# Binder variants against a nuclear transport factor 2 family protein

The target was a nuclear transport factor 2 family protein from Rhodobacterales.

Target sequence: MQTLPALEQTLWRRETRFDRALMEATFAPDFFEFGRSGRRYTRAELIFDKAQASDIPATLHRLTVTPLSDRLALVTYISELRCDPPEWANRASLWDISSGRWQLRFHQGTPCEALHD

Starting binder: MEERLRELAEATEELVAAAREEGFPEEDREQLRRDLEAVQRAARAGDNRGAREALAQFRRFIFGNFDVRSPLNKYILAVLRALGAIAQAVNAS

Backbone model:
Amino acid sequence: MQTLPALEQTLWRRETRFDRALMEATFAPDFFEFGRSGRRYTRAELIFDKAQASDIPATLHRLTVTPLSDRLALVTYISELRCDPPEWANRASLWDISSGRWQLRFHQGTPCEALHD
Amino acid sequence: MEERLRELAEATEELVAAAREEGFPEEDREQLRRDLEAVQRAARAGDNRGAREALAQFRRFIFGNFDVRSPLNKYILAVLRALGAIAQAVNAS
């Protein structure tokens, strides 16, 4: 069984993000996302094939898992898209293990300021 | 400058085509072209302040309307690279 940090990373890697079978298994049946633009995306709109793959040059910062119950966990982090200048967003994912495996129920990105040291 | 503007125009049209393939509304695709034209006009006029404003607007539109974990990301990155090249030229002048 993959850990939640590892599962979250699969959403950001070219090899896993564009693997249809893997994303079909990872997304809960009623999964949806609020994108960083405020646009709502359905499950079907977010499942792609390997032929559609693009690089996602990103780093995830301060990734934290907060158990909410025996079945639900909240994963939060700050994404840095490595363009120039970098694009930063706060990210939240709700993961649900009710089916017997962790599935993503909800994701949201919100633009934010860059991290400071 | 004209080479950098040509590169931006080419990258923008590739993003427009990819966005159409992915089913994005005509309004979003038309806005990409309007943002391109605003950069072209300001840069060709030697209006550095206007060019910086147009570049920032184009970048804001991209990040405000397109998902980076998607098939569009490589086209988005190409446009961002071309915008950066123009920004460097504007800031150096």
């Amino acid at each position: 069984m993959q850990t939640l940090p590892a599962l979250e990373q699969t959403l950001w890697r070219r090899e896993t993000r564009f693997d249809r079978a893997l994303m079909e298994a990872t997304f809960a049946p009623d999964f949806f996302e609020f994108g960083r633009s405020g646009r709502r995306y359905t499950r079907a709109e977010l499942i792609f094939d390997k032929a559609q793959a693009s690089d996602i040059p990103a780093t995830l910062h301060r990734l934290t898992v907060t158990p909410l119950s025996d079945r639900l966990a909240l994963v939060t982090y700050i994404s840095e898209l490595r363009c120039d200048p970098p694009e930063w967003a706060n990210r939240a994912s709700l993961w649900d293990i009710s089916s017997g495996r962790w599935q993503l129920r909800f994701h949201q990105g919100t633009p934010c300021e860059a991290l400071h040291d | 400058m004209e080479e950098r503007l040509r590169e931006l125009a080419e990258a923008t049209e590739e993003l427009v085509a990819a966005a159409r393939e992915e089913g994005f509304p005509e309004e979003d695709r038309e806005q990409l072209r309007r943002d391109l034209e605003a950069v072209q006009r300001a840069a060709r006029a030697g209006d550095n302040r206007g060019a910086r404003e147009a570049l920032a607007q184009f970048r804001r539109f991209i990040f405000g309307n397109f998902d980076v974990r998607s098939p569009l990301n490589k086209y988005i990155l190409a446009v961002l690279r071309a915008l950066g090249a123009i920004a460097q030229a504007v800031n150096a002048s």

All complexes described here were modeled, and the binding outcomes were predicted from them rather than measured.

## The binder's loop and fourth helix

Step 1 combined D to I at position 67 with L to Y at position 80. The predicted effect on binding was neutral, so the starting design remained the current lead. In the loop before helix 4, binder D67 had sat near the like charge of target E33, whereas isoleucine lay against target Y41. On helix 4, tyrosine kept leucine's contact with target C83 and also reached E87.

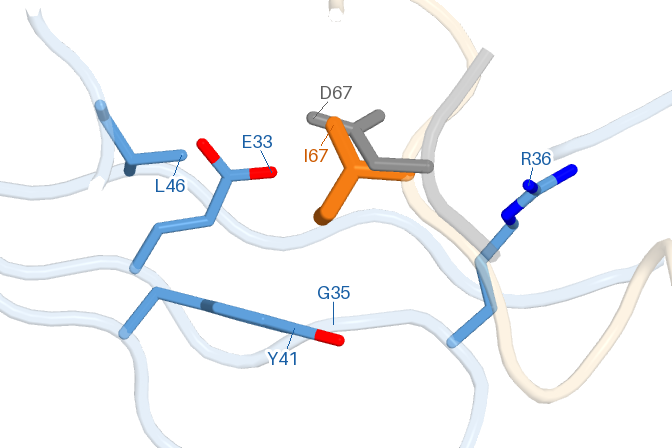
D to I at position 67 is shown near target E33 and Y41, with the old side chain gray, the new one orange and target residues blue. Dashes in these pictures mark polar contacts in a single prediction; some don't hold up in repeat predictions, and the text doesn't count them.

Step 2, A to R at position 87, made a much tighter binder in the prediction and became the current lead. Alanine on helix 4 had no lasting contact with the target. Arginine formed a salt bridge with target D84 and a hydrogen bond to its backbone, so its reach and charge probably secured this target loop. Binder D67 also left target E33 and settled against G35, R36 and S37.

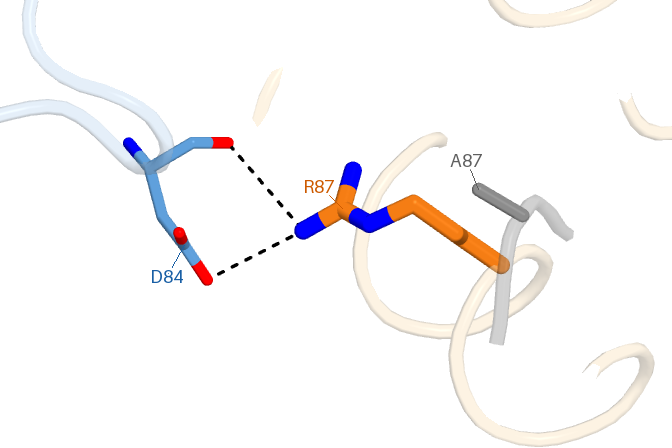
A to R at position 87 is shown with target D84.

In step 3, K to R at position 74 left predicted binding about the same and was not kept. Both helix 4 residues rested against target S54 and bonded to it through their own backbone, which requires no particular side chain. Lysine's hydrogen bond to the backbone of target A53 disappeared at no apparent cost.

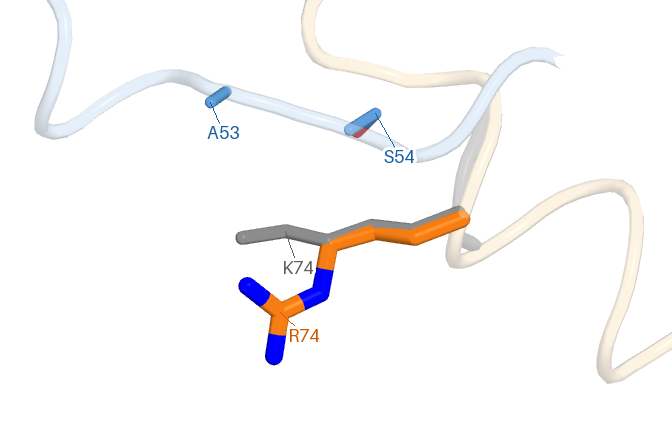
K to R at position 74 is shown with target A53 and S54.

Step 4 evaluated G to Y at position 64 with F to W at position 66, which hurt predicted binding badly. These positions, at the end of helix 3 and in the loop, only grazed the region around target S37 before and after. Binder R69 lost contact with target R17 and H107, and binder P71 with target F18. The added bulk may have displaced the loop, though neither replacement was tested alone.

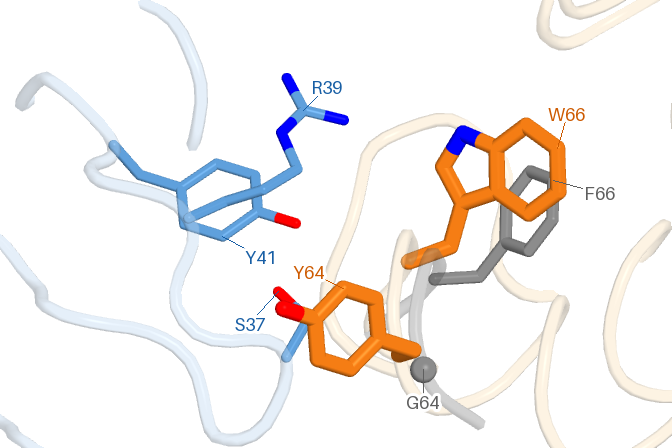
G to Y at position 64 and F to W at position 66 are shown with target S37, R39 and Y41.

## Around target residues 83 to 87

Step 5 made L to Y at position 80 alone. According to the prediction, this variant bound far worse than the current lead. Tyrosine retained target C83 and added contact and a hydrogen bond with E87. However, binder R59 shifted from the backbone of target P86 toward D84 and E87, and binder F63 lost target L81. The ring may have disturbed its neighbors, although a similar shift was tolerated in step 1, where binder positions 67 and 87 differed.

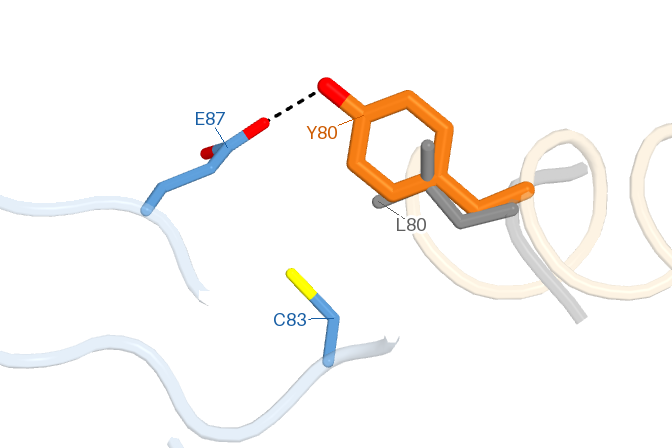
L to Y at position 80 is shown with target C83 and E87.

For step 6, R to K at position 59, the predicted outcome was a far looser binder. From helix 3, arginine had lain against target P85 and hydrogen-bonded to the backbones of P85 and P86. Lysine preserved the charge but lost the P86 bond, suggesting that arginine's broad, forked tip mattered here. Binder P71 also lost contact with target F18 and Q52.

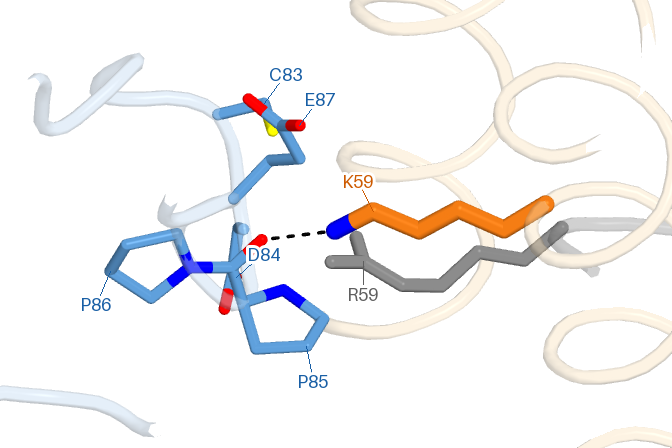
R to K at position 59 is shown with target C83 through E87.

## The target's S37 and P85 loops

Step 7 was N to T at position 65. Its predicted effect was favorable, and it joined R87 in the current lead. In the binder's loop, asparagine had made a backbone hydrogen bond to target R39, whereas threonine merely brushed target S37. These contacts did not explain the gain.

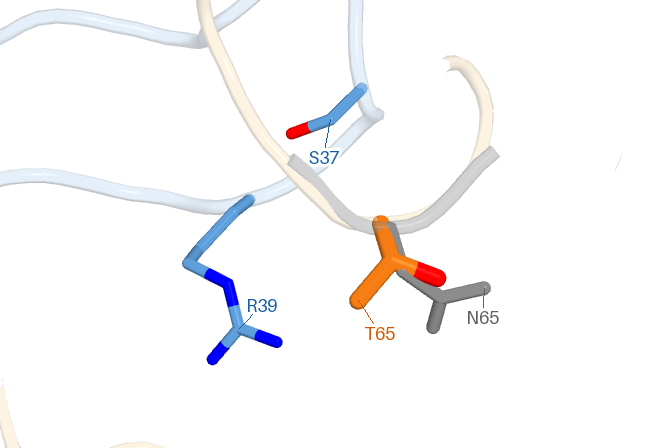
N to T at position 65 is shown with target S37 and R39.

Step 8, F to D at position 66, was predicted to make the binder much looser than the current lead. Neither side chain engaged the target much, but neighboring binder D67 lost its contact with target G35 and its hydrogen bonds to S37, moving toward E33 and R91. Placing two carboxylates side by side may have pushed it out of position.

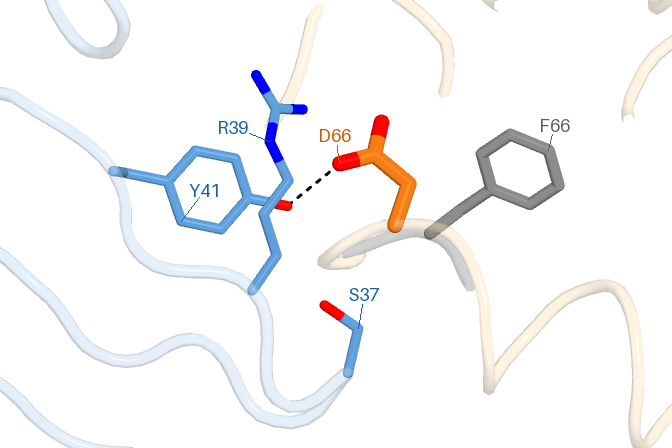
F to D at position 66 is shown with target S37, R39 and Y41.

When introduced in step 9, D to A at position 67 impaired modeled binding. Aspartate had nestled against target G35, S37 and Y41, hydrogen-bonding to the R36 and S37 backbones and the S37 and Y41 side chains. Alanine only skimmed Y41, and the lost network probably accounted for the cost. The starting design lacked that network, which may be why removing aspartate was tolerated in step 1.

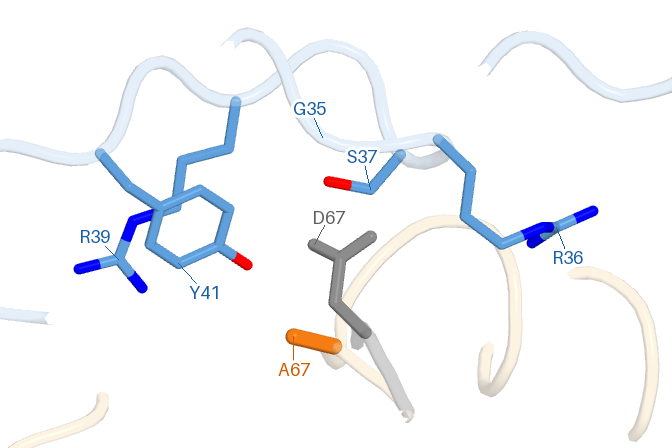
D to A at position 67 is shown with target G35, R36, S37 and Y41.

Step 10 evaluated R to K at position 59 in the lead now carrying T65, and it hurt predicted binding severely. Lysine bonded to the backbones of target D84 and P85 but again missed P86. Farther away, binder P71 and K74 lost their backbone hydrogen bonds to target S54.

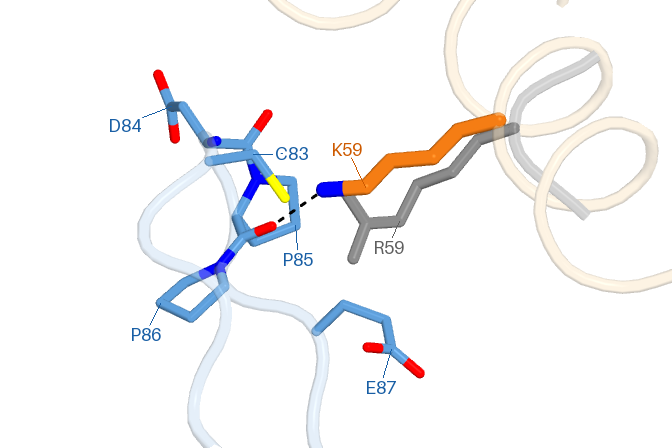
R to K at position 59 is shown with target D84, P85 and P86.

## The binder's loop and its flanking helices

Step 11 paired G to D at position 64 with S to G at position 70. According to the prediction, this variant bound better, and it became the current lead. Both positions stayed marginal, with 64 near target S37 and 70 near target F18 and F48. Elsewhere, binder F63 gained target C83, while binder N73 met target F18 and bonded to the S54 backbone. Binder R69 lost target I56 but escaped the like charge of R17. Glycine may have let the loop reseat, but the credit could not be divided between the replacements.

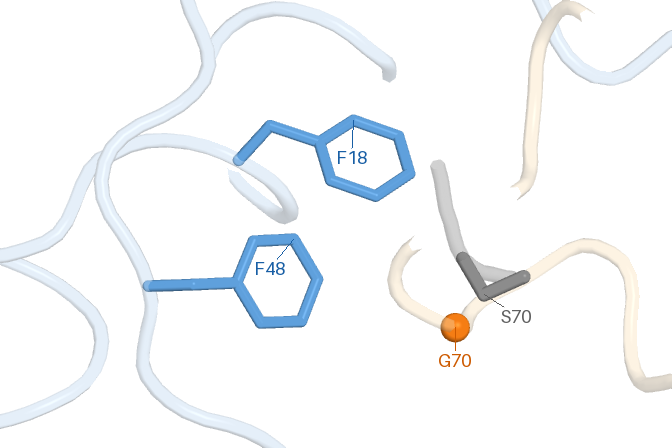
S to G at position 70 is shown with target F18 and F48.

Step 12, K to Q at position 74, came out on par with the current lead in the prediction and was not kept. Glutamine lay against target Q52 and A53 as lysine had, adding a hydrogen bond to the Q52 backbone. Positive charge therefore seemed dispensable here.

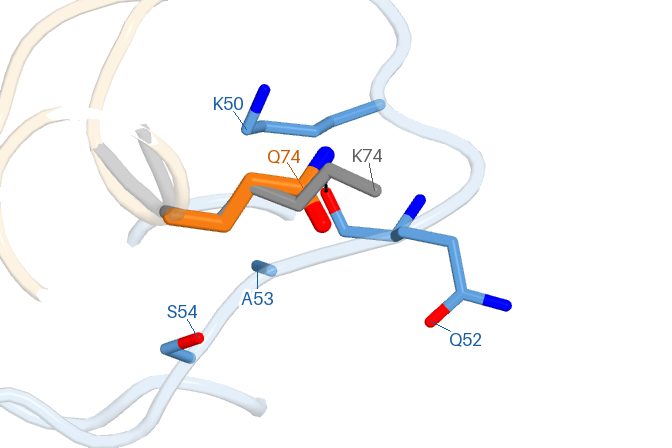
K to Q at position 74 is shown with target Q52, A53 and S54.

In step 13, the predicted effect of T to S at position 65 was neutral, and threonine stayed. Both residues made only glancing contact with target S37, so threonine's methyl group apparently contributed little. A new salt bridge between binder E22 and target K50 brought no evident benefit.

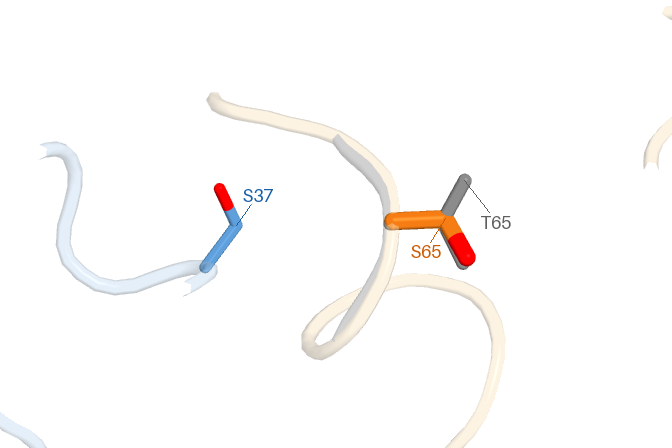
T to S at position 65 is shown with target S37.

Step 14, R to Y at position 69, made the binder far looser in the model. This loop arginine had lain against target W12 and H107, hydrogen-bonded to H107 and formed a salt bridge with E33, while its backbone bonded to target R17. Tyrosine touched target W12 and I56 but made none of those polar contacts. They seemed to outweigh any repulsion between arginine and nearby target R91.

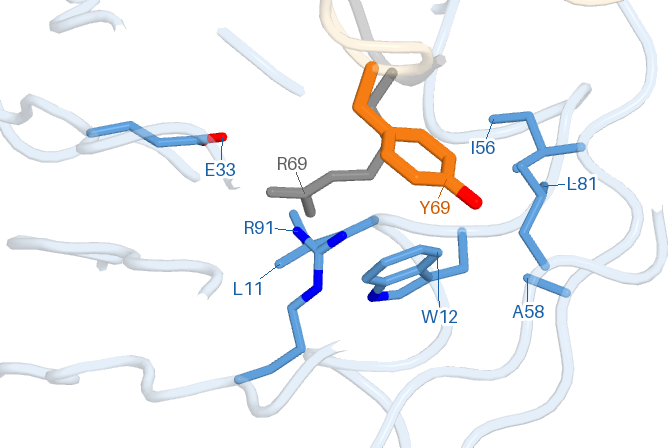
R to Y at position 69 is shown with target W12, E33, I56 and R91.

When introduced in step 15, R to E at position 59 impaired predicted binding. Glutamate still rested on target P85, but it cannot donate hydrogen bonds to backbone carbonyls, and the bonds to P85 and P86 vanished. Binder R87 also lost its salt bridge with target D84, and binder F63 lost packing against target R36 and L81. As with lysine, a poorer hold on the target backbone was the likely cause.

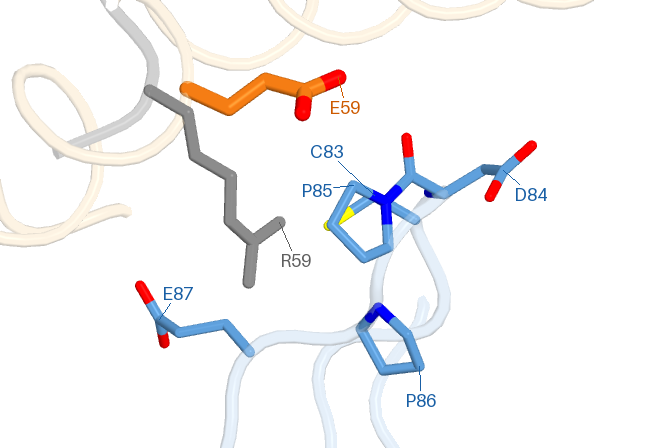
R to E at position 59 is shown with target C83 through E87.

Step 16 evaluated D to Q at position 64 with F to S at position 66, which neither helped nor hurt predicted binding, so the pair was not kept. Both positions remained at the fringe near target S37, while contacts shifted along binder helix 4. At least in combination, the charge at 64 and the ring at 66 appeared replaceable.

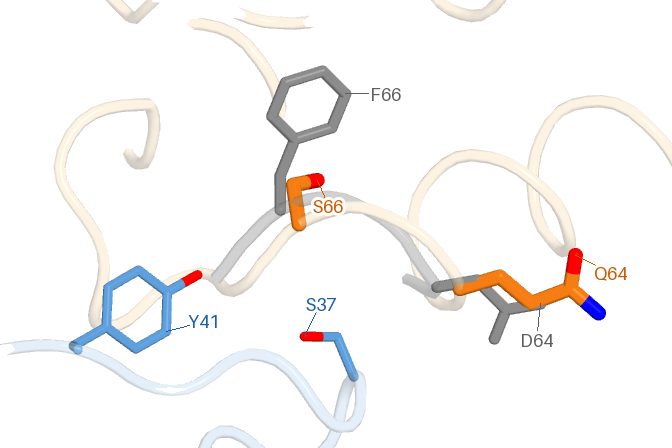
D to Q at position 64 and F to S at position 66 are shown with target S37 and Y41.

## The whole interface

The best design was the lead from step 11, with a confidently modeled interface and far better predicted binding than the start. It carried G to D at position 64, N to T at position 65, S to G at position 70 and A to R at position 87.

Final binder: MEERLRELAEATEELVAAAREEGFPEEDREQLRRDLEAVQRAARAGDNRGAREALAQFRRFIFDTFDVRGPLNKYILAVLRALGAIRQAVNAS

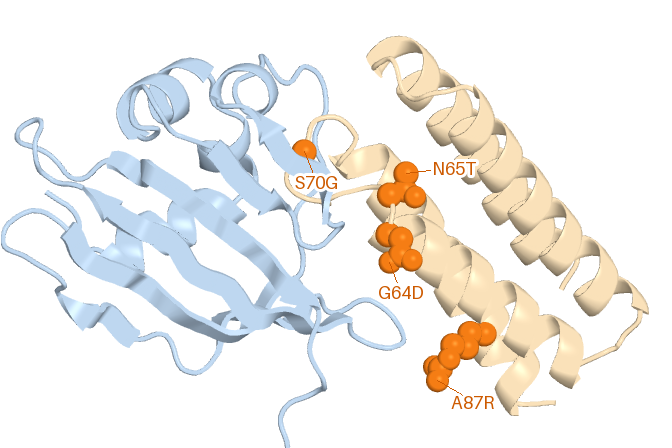
The final complex is shown with the target pale blue, the binder pale orange and the side chains that differ from the start as orange spheres.

The predictions favored a binder with well-placed polar side chains: arginine at 87 to pair with target D84, arginine at 59 for the backbone of target P85 and P86, aspartate at 67 for hydrogen bonds around target S37 and Y41, and arginine at 69 among target W12, E33 and H107. Binder F63 supplied packing against target R36, L81, C83 and E87, though it was never varied.

At the binder's margins, the predictions favored threonine or serine at 65, and glycine at 70 together with aspartate at 64, while position 74 accepted lysine, arginine or glutamine. They argued against lysine or glutamate at 59, aspartate at 66, alanine at 67, tyrosine at 69, tyrosine alone at 80, and the bulky pairing of tyrosine at 64 with tryptophan at 66.